Mutations in a minibinder against the phage gp6-like head-tail connector protein

The target was the phage gp6-like head-tail connector protein.

Target sequence: MNETVFVNEYKARFRIFHSSEDEDIGKQLESGFSDIKSIIGEFNPNVYEKGKELVYERTRYLRNEALEYFYTNFQTMIMDASIDLAGDSIAD

Starting binder sequence: SYADAQARLFRFVPLGQEAVVEQVDPDTSDEEVEKLVEAMKEAGEEDIDEHVEDEEDVEALKDVLKEYAEKFLAKVLRKLKKLRAKKRAREALQ

A model of the two together, with the target as the first chain:
Amino acid sequence: MNETVFVNEYKARFRIFHSSEDEDIGKQLESGFSDIKSIIGEFNPNVYEKGKELVYERTRYLRNEALEYFYTNFQTMIMDASIDLAGDSIAD
Amino acid sequence: SYADAQARLFRFVPLGQEAVVEQVDPDTSDEEVEKLVEAMKEAGEEDIDEHVEDEEDVEALKDVLKEYAEKFLAKVLRKLKKLRAKKRAREALQ
């Protein structure tokens, strides 16, 4: 998720008006994407909005030096996403 | 810390869910699915006991795991009910 589209959407969402940290934000989004996949499973961030939102919120917590609070504050959304992805993987 | 243990639990759960999903199909009975999900929960409880020292944290994390298992079981049973209905409809055309 270090692609320009995700970095720009992140910045627009959290009202970052400069480009001086774009590379760092991209790296943080890519790292966050890897972590979120490890706790909810594989997903396409262009299709599964809940997974993308978890990556953005995790990155916001990371950038505010509050990452330790993210998992508790988003426990229900993490649980629901994990169950959605696992249940939907059962083949028709 | 609790936060570290919670994150560990969140990484454990997808592995257990995958193991259950790989073992179920439309012919798997609801009772067998329940046994598979219970085994997943028991494995998670053992992981919590092994890695979490604070007894209040152990209790809290086991409650979280119980909620995961209950929701996951409901999801799997709903999905399999749909798949069984599709299979029976297809077989009725033969």

Nothing here was measured: all structures and all effects on binding are computed predictions.

1. With Lys79Gln in the binder, the target was predicted to be held far more weakly than by the starting design. Lys79, in helix 3, had rested against target Ile90 and formed a salt bridge with target Asp92. Losing that charge pairing may have mattered in this sequence, but the mutant could not be placed reliably on the target, so the cause was uncertain. The starting design remained the running best.

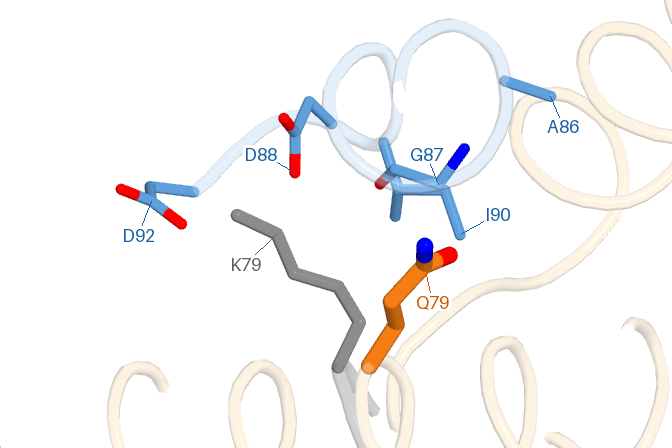
Lys79Gln, overlaid on the earlier design's pose, with the old side chain in gray, the new one in orange and target residues including Ile90 and Asp92 in blue. In every panel, a dashed line is a polar contact in that particular model; some don't hold up in repeat predictions, and the text doesn't count them.

2. In the Gln6Thr and Val21Phe mutant, the modelled interaction was greatly weakened, and neither helix 1 mutation was kept. Thr6 still touched target Tyr71 and Thr72 but lacked glutamine's hydrogen bonds to target Thr72 and Gln75. Phe21 retained valine's contact with target Ile90 and also reached Ala86, which binder Gln17 no longer touched. The salt bridge from binder Lys75 to target Asp88 also disappeared. Either the shorter reach of threonine or the bulk of phenylalanine could have been responsible.

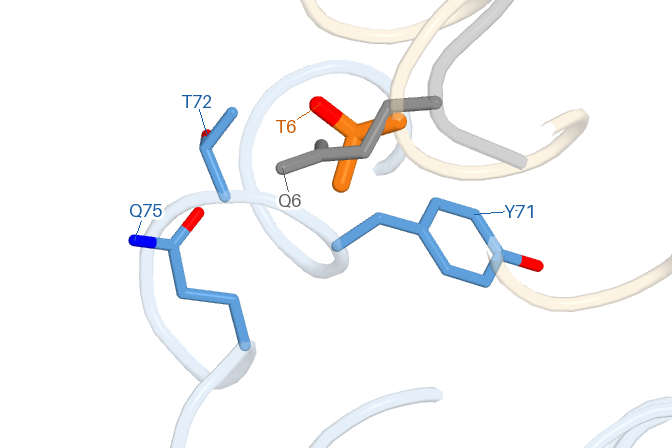
Binder mutation Gln6Thr beside target Tyr71, Thr72 and Gln75.

3. Given Glu67Asp and Leu80Phe, binding was expected to be greatly diminished, and the running best stood. In helix 3, Glu67 had lain against target Met79, while Leu80 had only grazed target Ile90. Aspartate offers less carbon surface than glutamate, and phenylalanine needs more room than leucine. With no dependable arrangement of the complex, however, neither explanation could be checked.

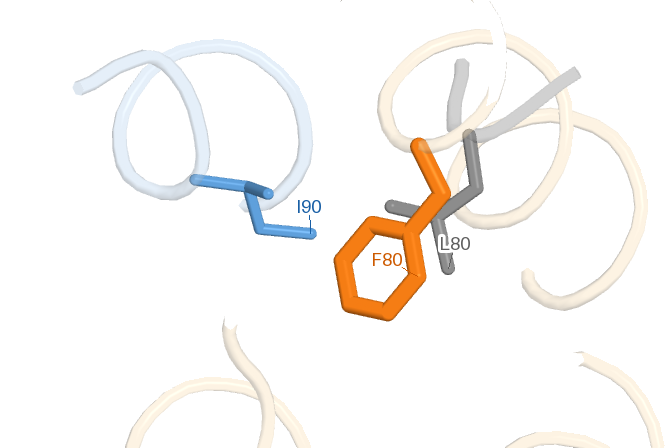
Binder mutation Leu80Phe near target Ile90.

4. When Tyr2Lys and Lys71Glu were made, predicted recognition of the target deteriorated sharply, and both were discarded. Tyr2, in helix 1, had merely brushed target Thr72 and Gln75. Lys71, in helix 3, had lain across target Met79 and Ile83 and paired with Asp80. A glutamate there would plausibly repel that aspartate, although the mutant yielded no trustworthy binding geometry and the mutations were not tested apart.

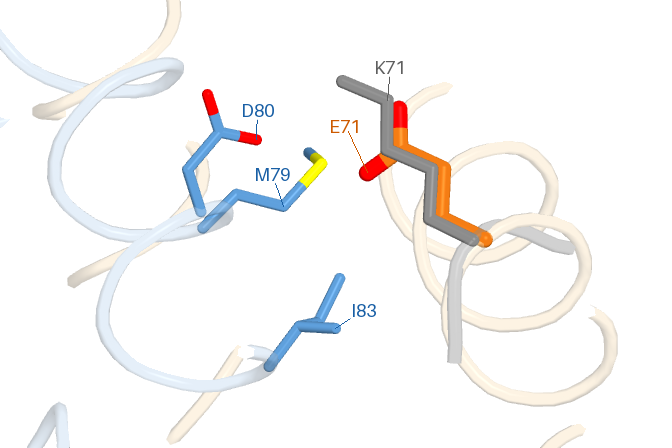
Lys71Glu, overlaid on the earlier design's pose, with target Met79, Asp80 and Ile83.

5. With Phe10Leu, the target was predicted to be held about as tightly, and the running best did not change. From helix 1, Phe10 had spanned target Ile39, Tyr71, Gln75 and Ile78, whereas leucine reached only Ile78. New contacts appeared elsewhere, including a hydrogen bond from binder Arg11 to target Ser38. These may have compensated for a side chain that was smaller but still hydrophobic.

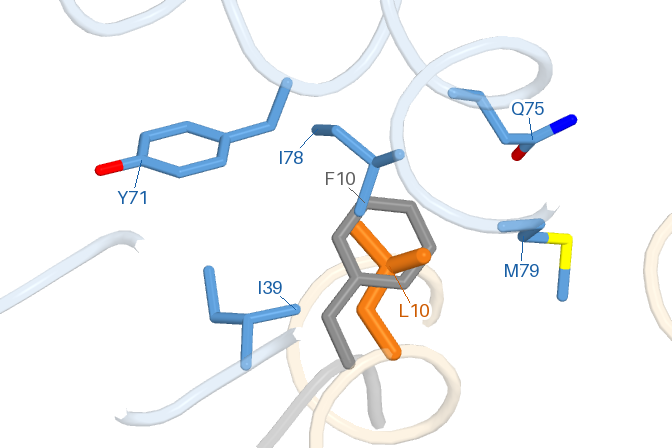
Binder mutation Phe10Leu among target Ile39, Tyr71, Gln75, Ile78 and Met79.

6. In the Phe72Ser mutant, the computed interaction was severely weakened, so phenylalanine stayed. Its ring, on helix 3, had pressed against target Ile83, and with serine the binder had no well-defined position on the target. Because this mutation came alone, the loss could be assigned to it. A small polar side chain probably could not cover the hydrophobic surface of the isoleucine.

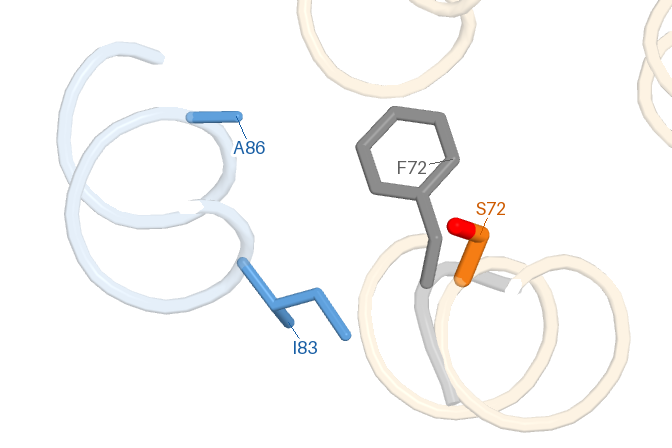
Phe72Ser, overlaid on the earlier design's pose, with target Ile83 and Ala86.

7. Given Phe10Thr and Lys75His, expected binding was diminished, and the pair was dropped. Thr10 touched target Ile78 and Met79 but gave up Ile39, Tyr71 and Gln75. In helix 3, His75 stayed against target Ile83 and hydrogen-bonded to its backbone, but lost lysine's contact with target Gly87 and salt bridge with Asp88. Leucine had shed the same contacts at position 10 without evident cost, so threonine's polarity or the missing charge at position 75 seemed likelier causes.

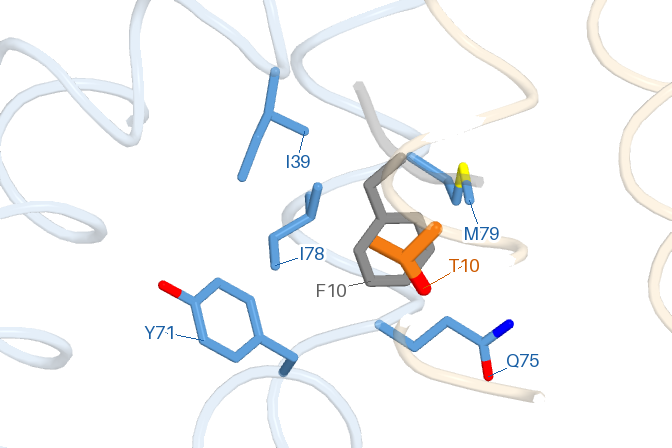
Binder mutation Phe10Thr among target Ile39, Tyr71, Gln75, Ile78 and Met79.

8. When Glu67Arg and Leu83Met were made in helix 3, modelled recognition deteriorated, and neither was retained. Glu67 had sat against target Met79, whereas arginine only skimmed that residue and target Gln75. Binder Met83 kept leucine's contact with target Asp92 and added Ile90. The looser fit at position 67 was a possible cause, though a cost from the methionine could not be excluded.

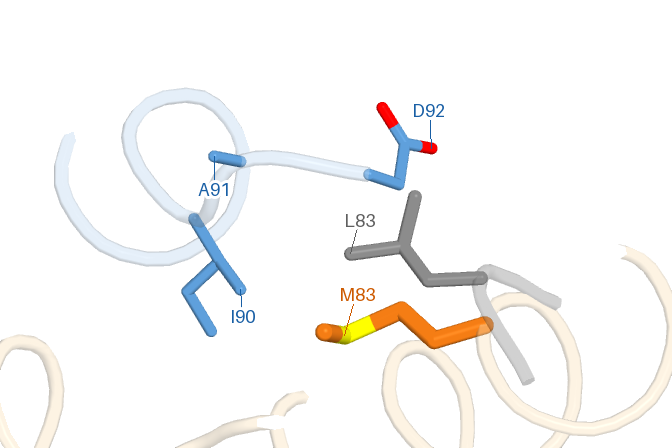
Binder mutation Leu83Met beside target Ile90, Ala91 and Asp92.

9. With Gln6Thr and Val64His, the target was predicted to be held much more weakly, and the starting design remained the running best. Thr6 lost glutamine's hydrogen bonds and scarcely reached target Tyr71 and Thr72. His64, in helix 3, preserved valine's contact with target Gln75 and added a hydrogen bond to it, but binder Glu67 came away from target Met79. This second setback involving Thr6 cast suspicion on threonine, although each time another mutation had accompanied it.

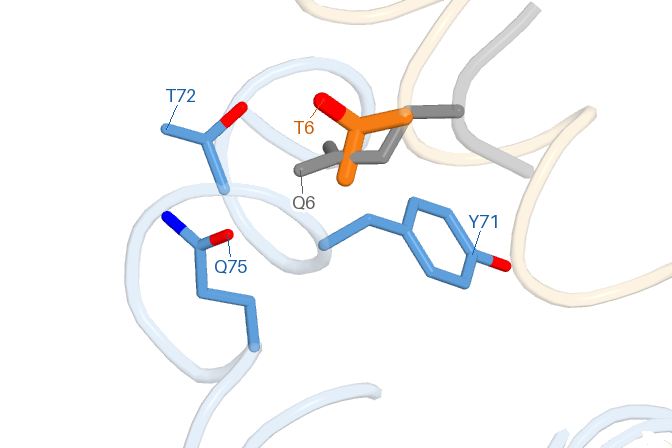
Binder mutation Gln6Thr with target Tyr71, Thr72 and Gln75.

10. In the Gln17Met and Lys71Arg mutant, the predicted interaction was strengthened, and both mutations entered the running best. Gln17, in helix 1, had hydrogen-bonded to target Ser82 and touched Ala86. Methionine gave up the bond and settled against target Ser82, Ile83 and Ala86. Arg71 reproduced lysine's contacts with target Met79 and Ile83 and its salt bridge with Asp80. Broader nonpolar coverage by Met17 was a plausible source of the gain, but arginine could also have contributed.

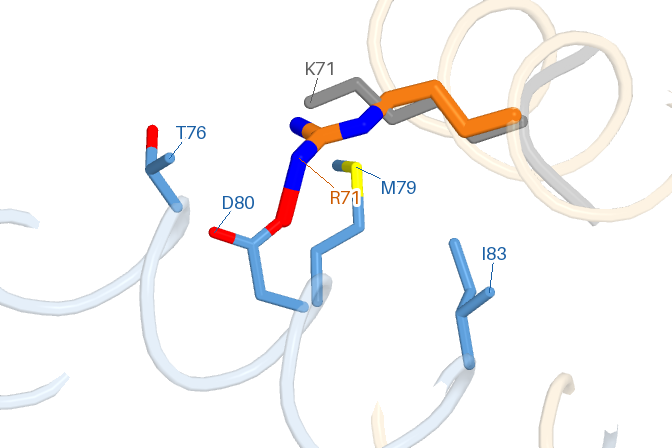
Binder mutation Lys71Arg beside target Thr76, Met79, Asp80 and Ile83.

11. Given Tyr68Phe, binding was expected to be diminished relative to the new running best, so tyrosine was retained. Both rings, projecting from helix 3, lay against target Met79 and Ile83, and the only contact lost was between binder Pro14 and target Ile39. The hydroxyl group thus appeared to matter, but the contacts did not show why.

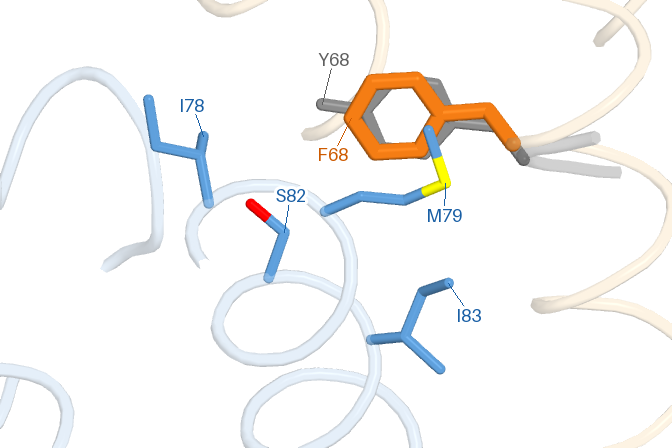
Binder mutation Tyr68Phe with target Ile78, Met79, Ser82 and Ile83.

12. When Ala5Ser and Lys79Gln were made, predicted recognition improved, and both were carried forward. Position 5, in helix 1, made no lasting contact with the target before or after. In the running best, Lys79 had touched target Ile90 but no longer paired with Asp92. Gln79 fitted against target Gly87, Ile90 and Ala91 and hydrogen-bonded to the Gly87 backbone and to Asp92, while binder Lys86 gained a bond to the backbone of target Ala91. The same mutation had fared badly in mutant 1. Perhaps it cost less once there was no salt bridge to lose, but the influences of binder Ser5, Met17 and Arg71 were not separated.

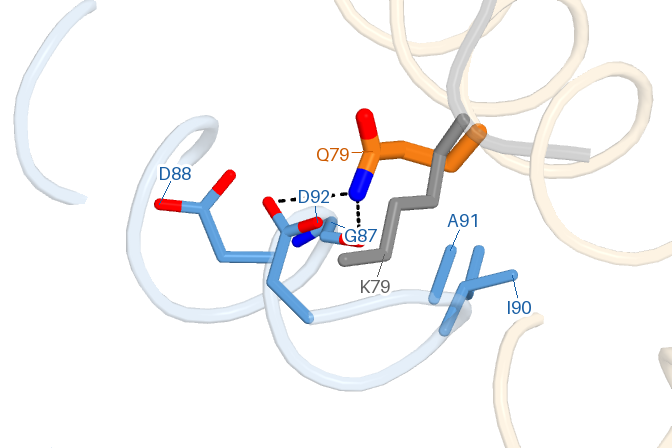
Binder mutation Lys79Gln among target Gly87, Asp88, Ile90, Ala91 and Asp92.

13. With Met17Lys and Leu77Lys, the target was expected to be held more weakly, and both were set aside. Lys17 made hydrogen bonds to target Ser82 and the backbone of Ile40 but lost methionine's contact with target Ile83. Position 77, in helix 3, had no persistent target contact in either form. Binder Lys75 also lost a salt bridge with target Asp84, and binder Gln79 its bond to target Asp92. The new hydrogen bonds may not have repaid the lost nonpolar contact, or Lys77 may have unsettled the binder's own fold.

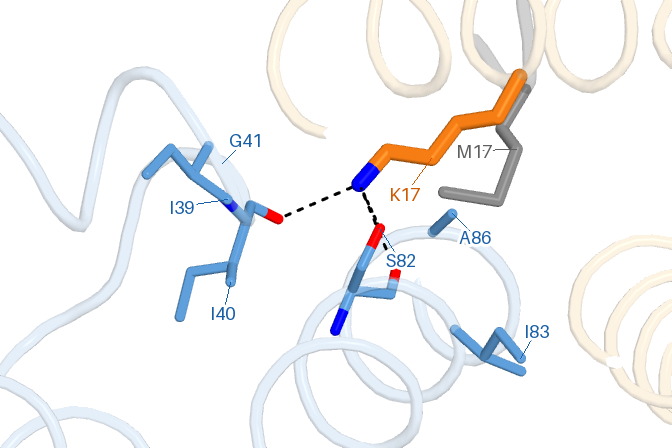
Binder mutation Met17Lys with target residues including Ile40, Ser82, Ile83 and Ala86.

14. In the Gln6Asn mutant, the modelled interaction was weakened, and glutamine stayed. Asparagine kept the hydrogen bond to target Gln75 but lost the bond to Thr72 and the close fit against Tyr71 and Thr72. Binder Phe10 also parted from target Tyr71. Since asparagine carries the same amide on a chain one carbon shorter, reach appeared to matter at this position.

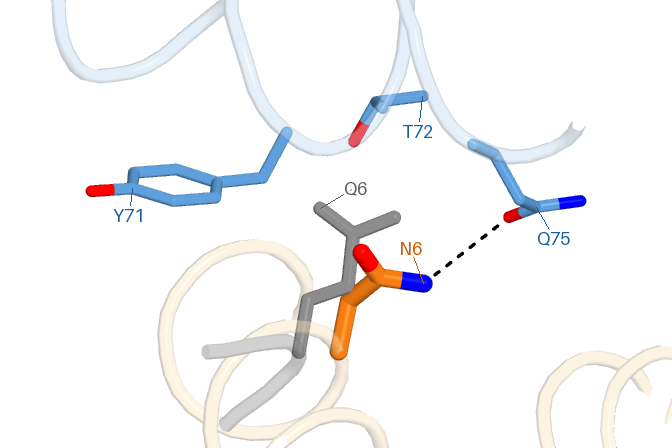
Binder mutation Gln6Asn beside target Tyr71, Thr72 and Gln75.

15. Given Gln6Ile and Val64Ile, expected binding was essentially unaltered, and the running best stood. Ile6 made no hydrogen bonds to the target but remained against its Tyr71, while Ile64 touched target Gln75 as valine had. Glutamine's hydrogen bonds therefore seemed dispensable here. Nonpolar contact may have substituted for them, as may a new bond from binder Tyr68 to target Ser82.

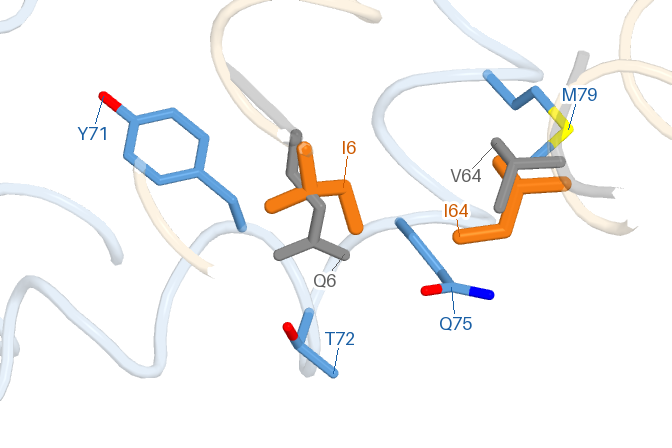
Binder mutations Gln6Ile and Val64Ile with target Tyr71, Thr72, Gln75 and Met79.

16. When Pro14Lys was made, predicted recognition improved, and the mutant became the running best. Proline, in helix 1, had touched only target Ile39. Lysine extended along target Ser38, Ile39, Ile40 and Gly41, where a helix gives way to a loop. Binder Val21 gained contact with target Ala86, although binder Gln6 lost its bond to target Gln75. The lysine formed no salt bridge, so the benefit probably came from its longer reach, from relieving the helix of a proline, or from both.

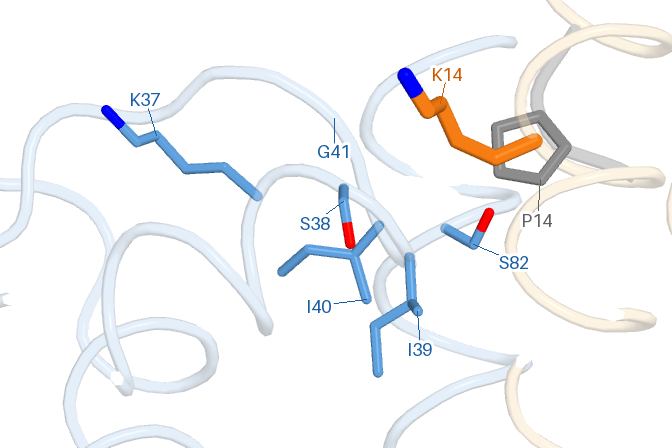
Binder mutation Pro14Lys with target residues including Ser38, Ile39, Ile40 and Gly41.

The best design overall carried Ala5Ser, Pro14Lys, Gln17Met, Lys71Arg and Lys79Gln, and it was predicted to bind far better than the starting design, with a confidently modelled interface.

Final binder sequence: SYADSQARLFRFVKLGMEAVVEQVDPDTSDEEVEKLVEAMKEAGEEDIDEHVEDEEDVEALKDVLKEYAERFLAKVLRQLKKLRAKKRAREALQ

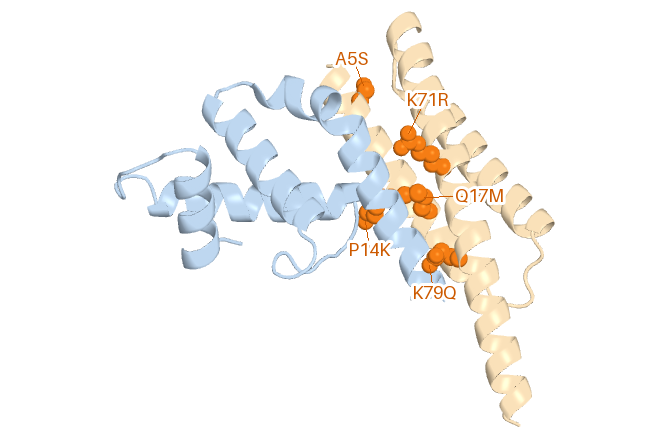
The whole final complex, with the target in pale blue, the binder in pale orange and the side chains that differ from the start as orange spheres.

The predictions favored a binder whose helices 1 and 3 covered the target's nonpolar surface at Ile39, Ile78, Met79, Ile83 and Ile90. At the center, around target Ile83, they favored binder Phe72 and Tyr68, hydroxyl included, together with a flexible nonpolar methionine at position 17. Binder position 10 suited a sizeable hydrophobic residue, either phenylalanine or leucine, and position 14 did better with a long lysine than with proline. Position 6 suited glutamine, although isoleucine was tolerated alongside Val64Ile.

Beside this nonpolar center, the favored designs kept positive side chains at binder positions 71 and 75, facing target Asp80, Asp84 and Asp88, and kept binder Glu67 against target Met79. Glutamine at binder position 79 engaged the backbone near the target's end, but was favored only in the company of Ser5, Met17 and Arg71.

The predictions argued most directly against serine at binder position 72, phenylalanine at 68 and asparagine at 6. Less certainly, because these mutations came in pairs, they argued against threonine at 6 or 10, lysine at 17, replacing Glu67, and giving up the positive charge at 71 or 75.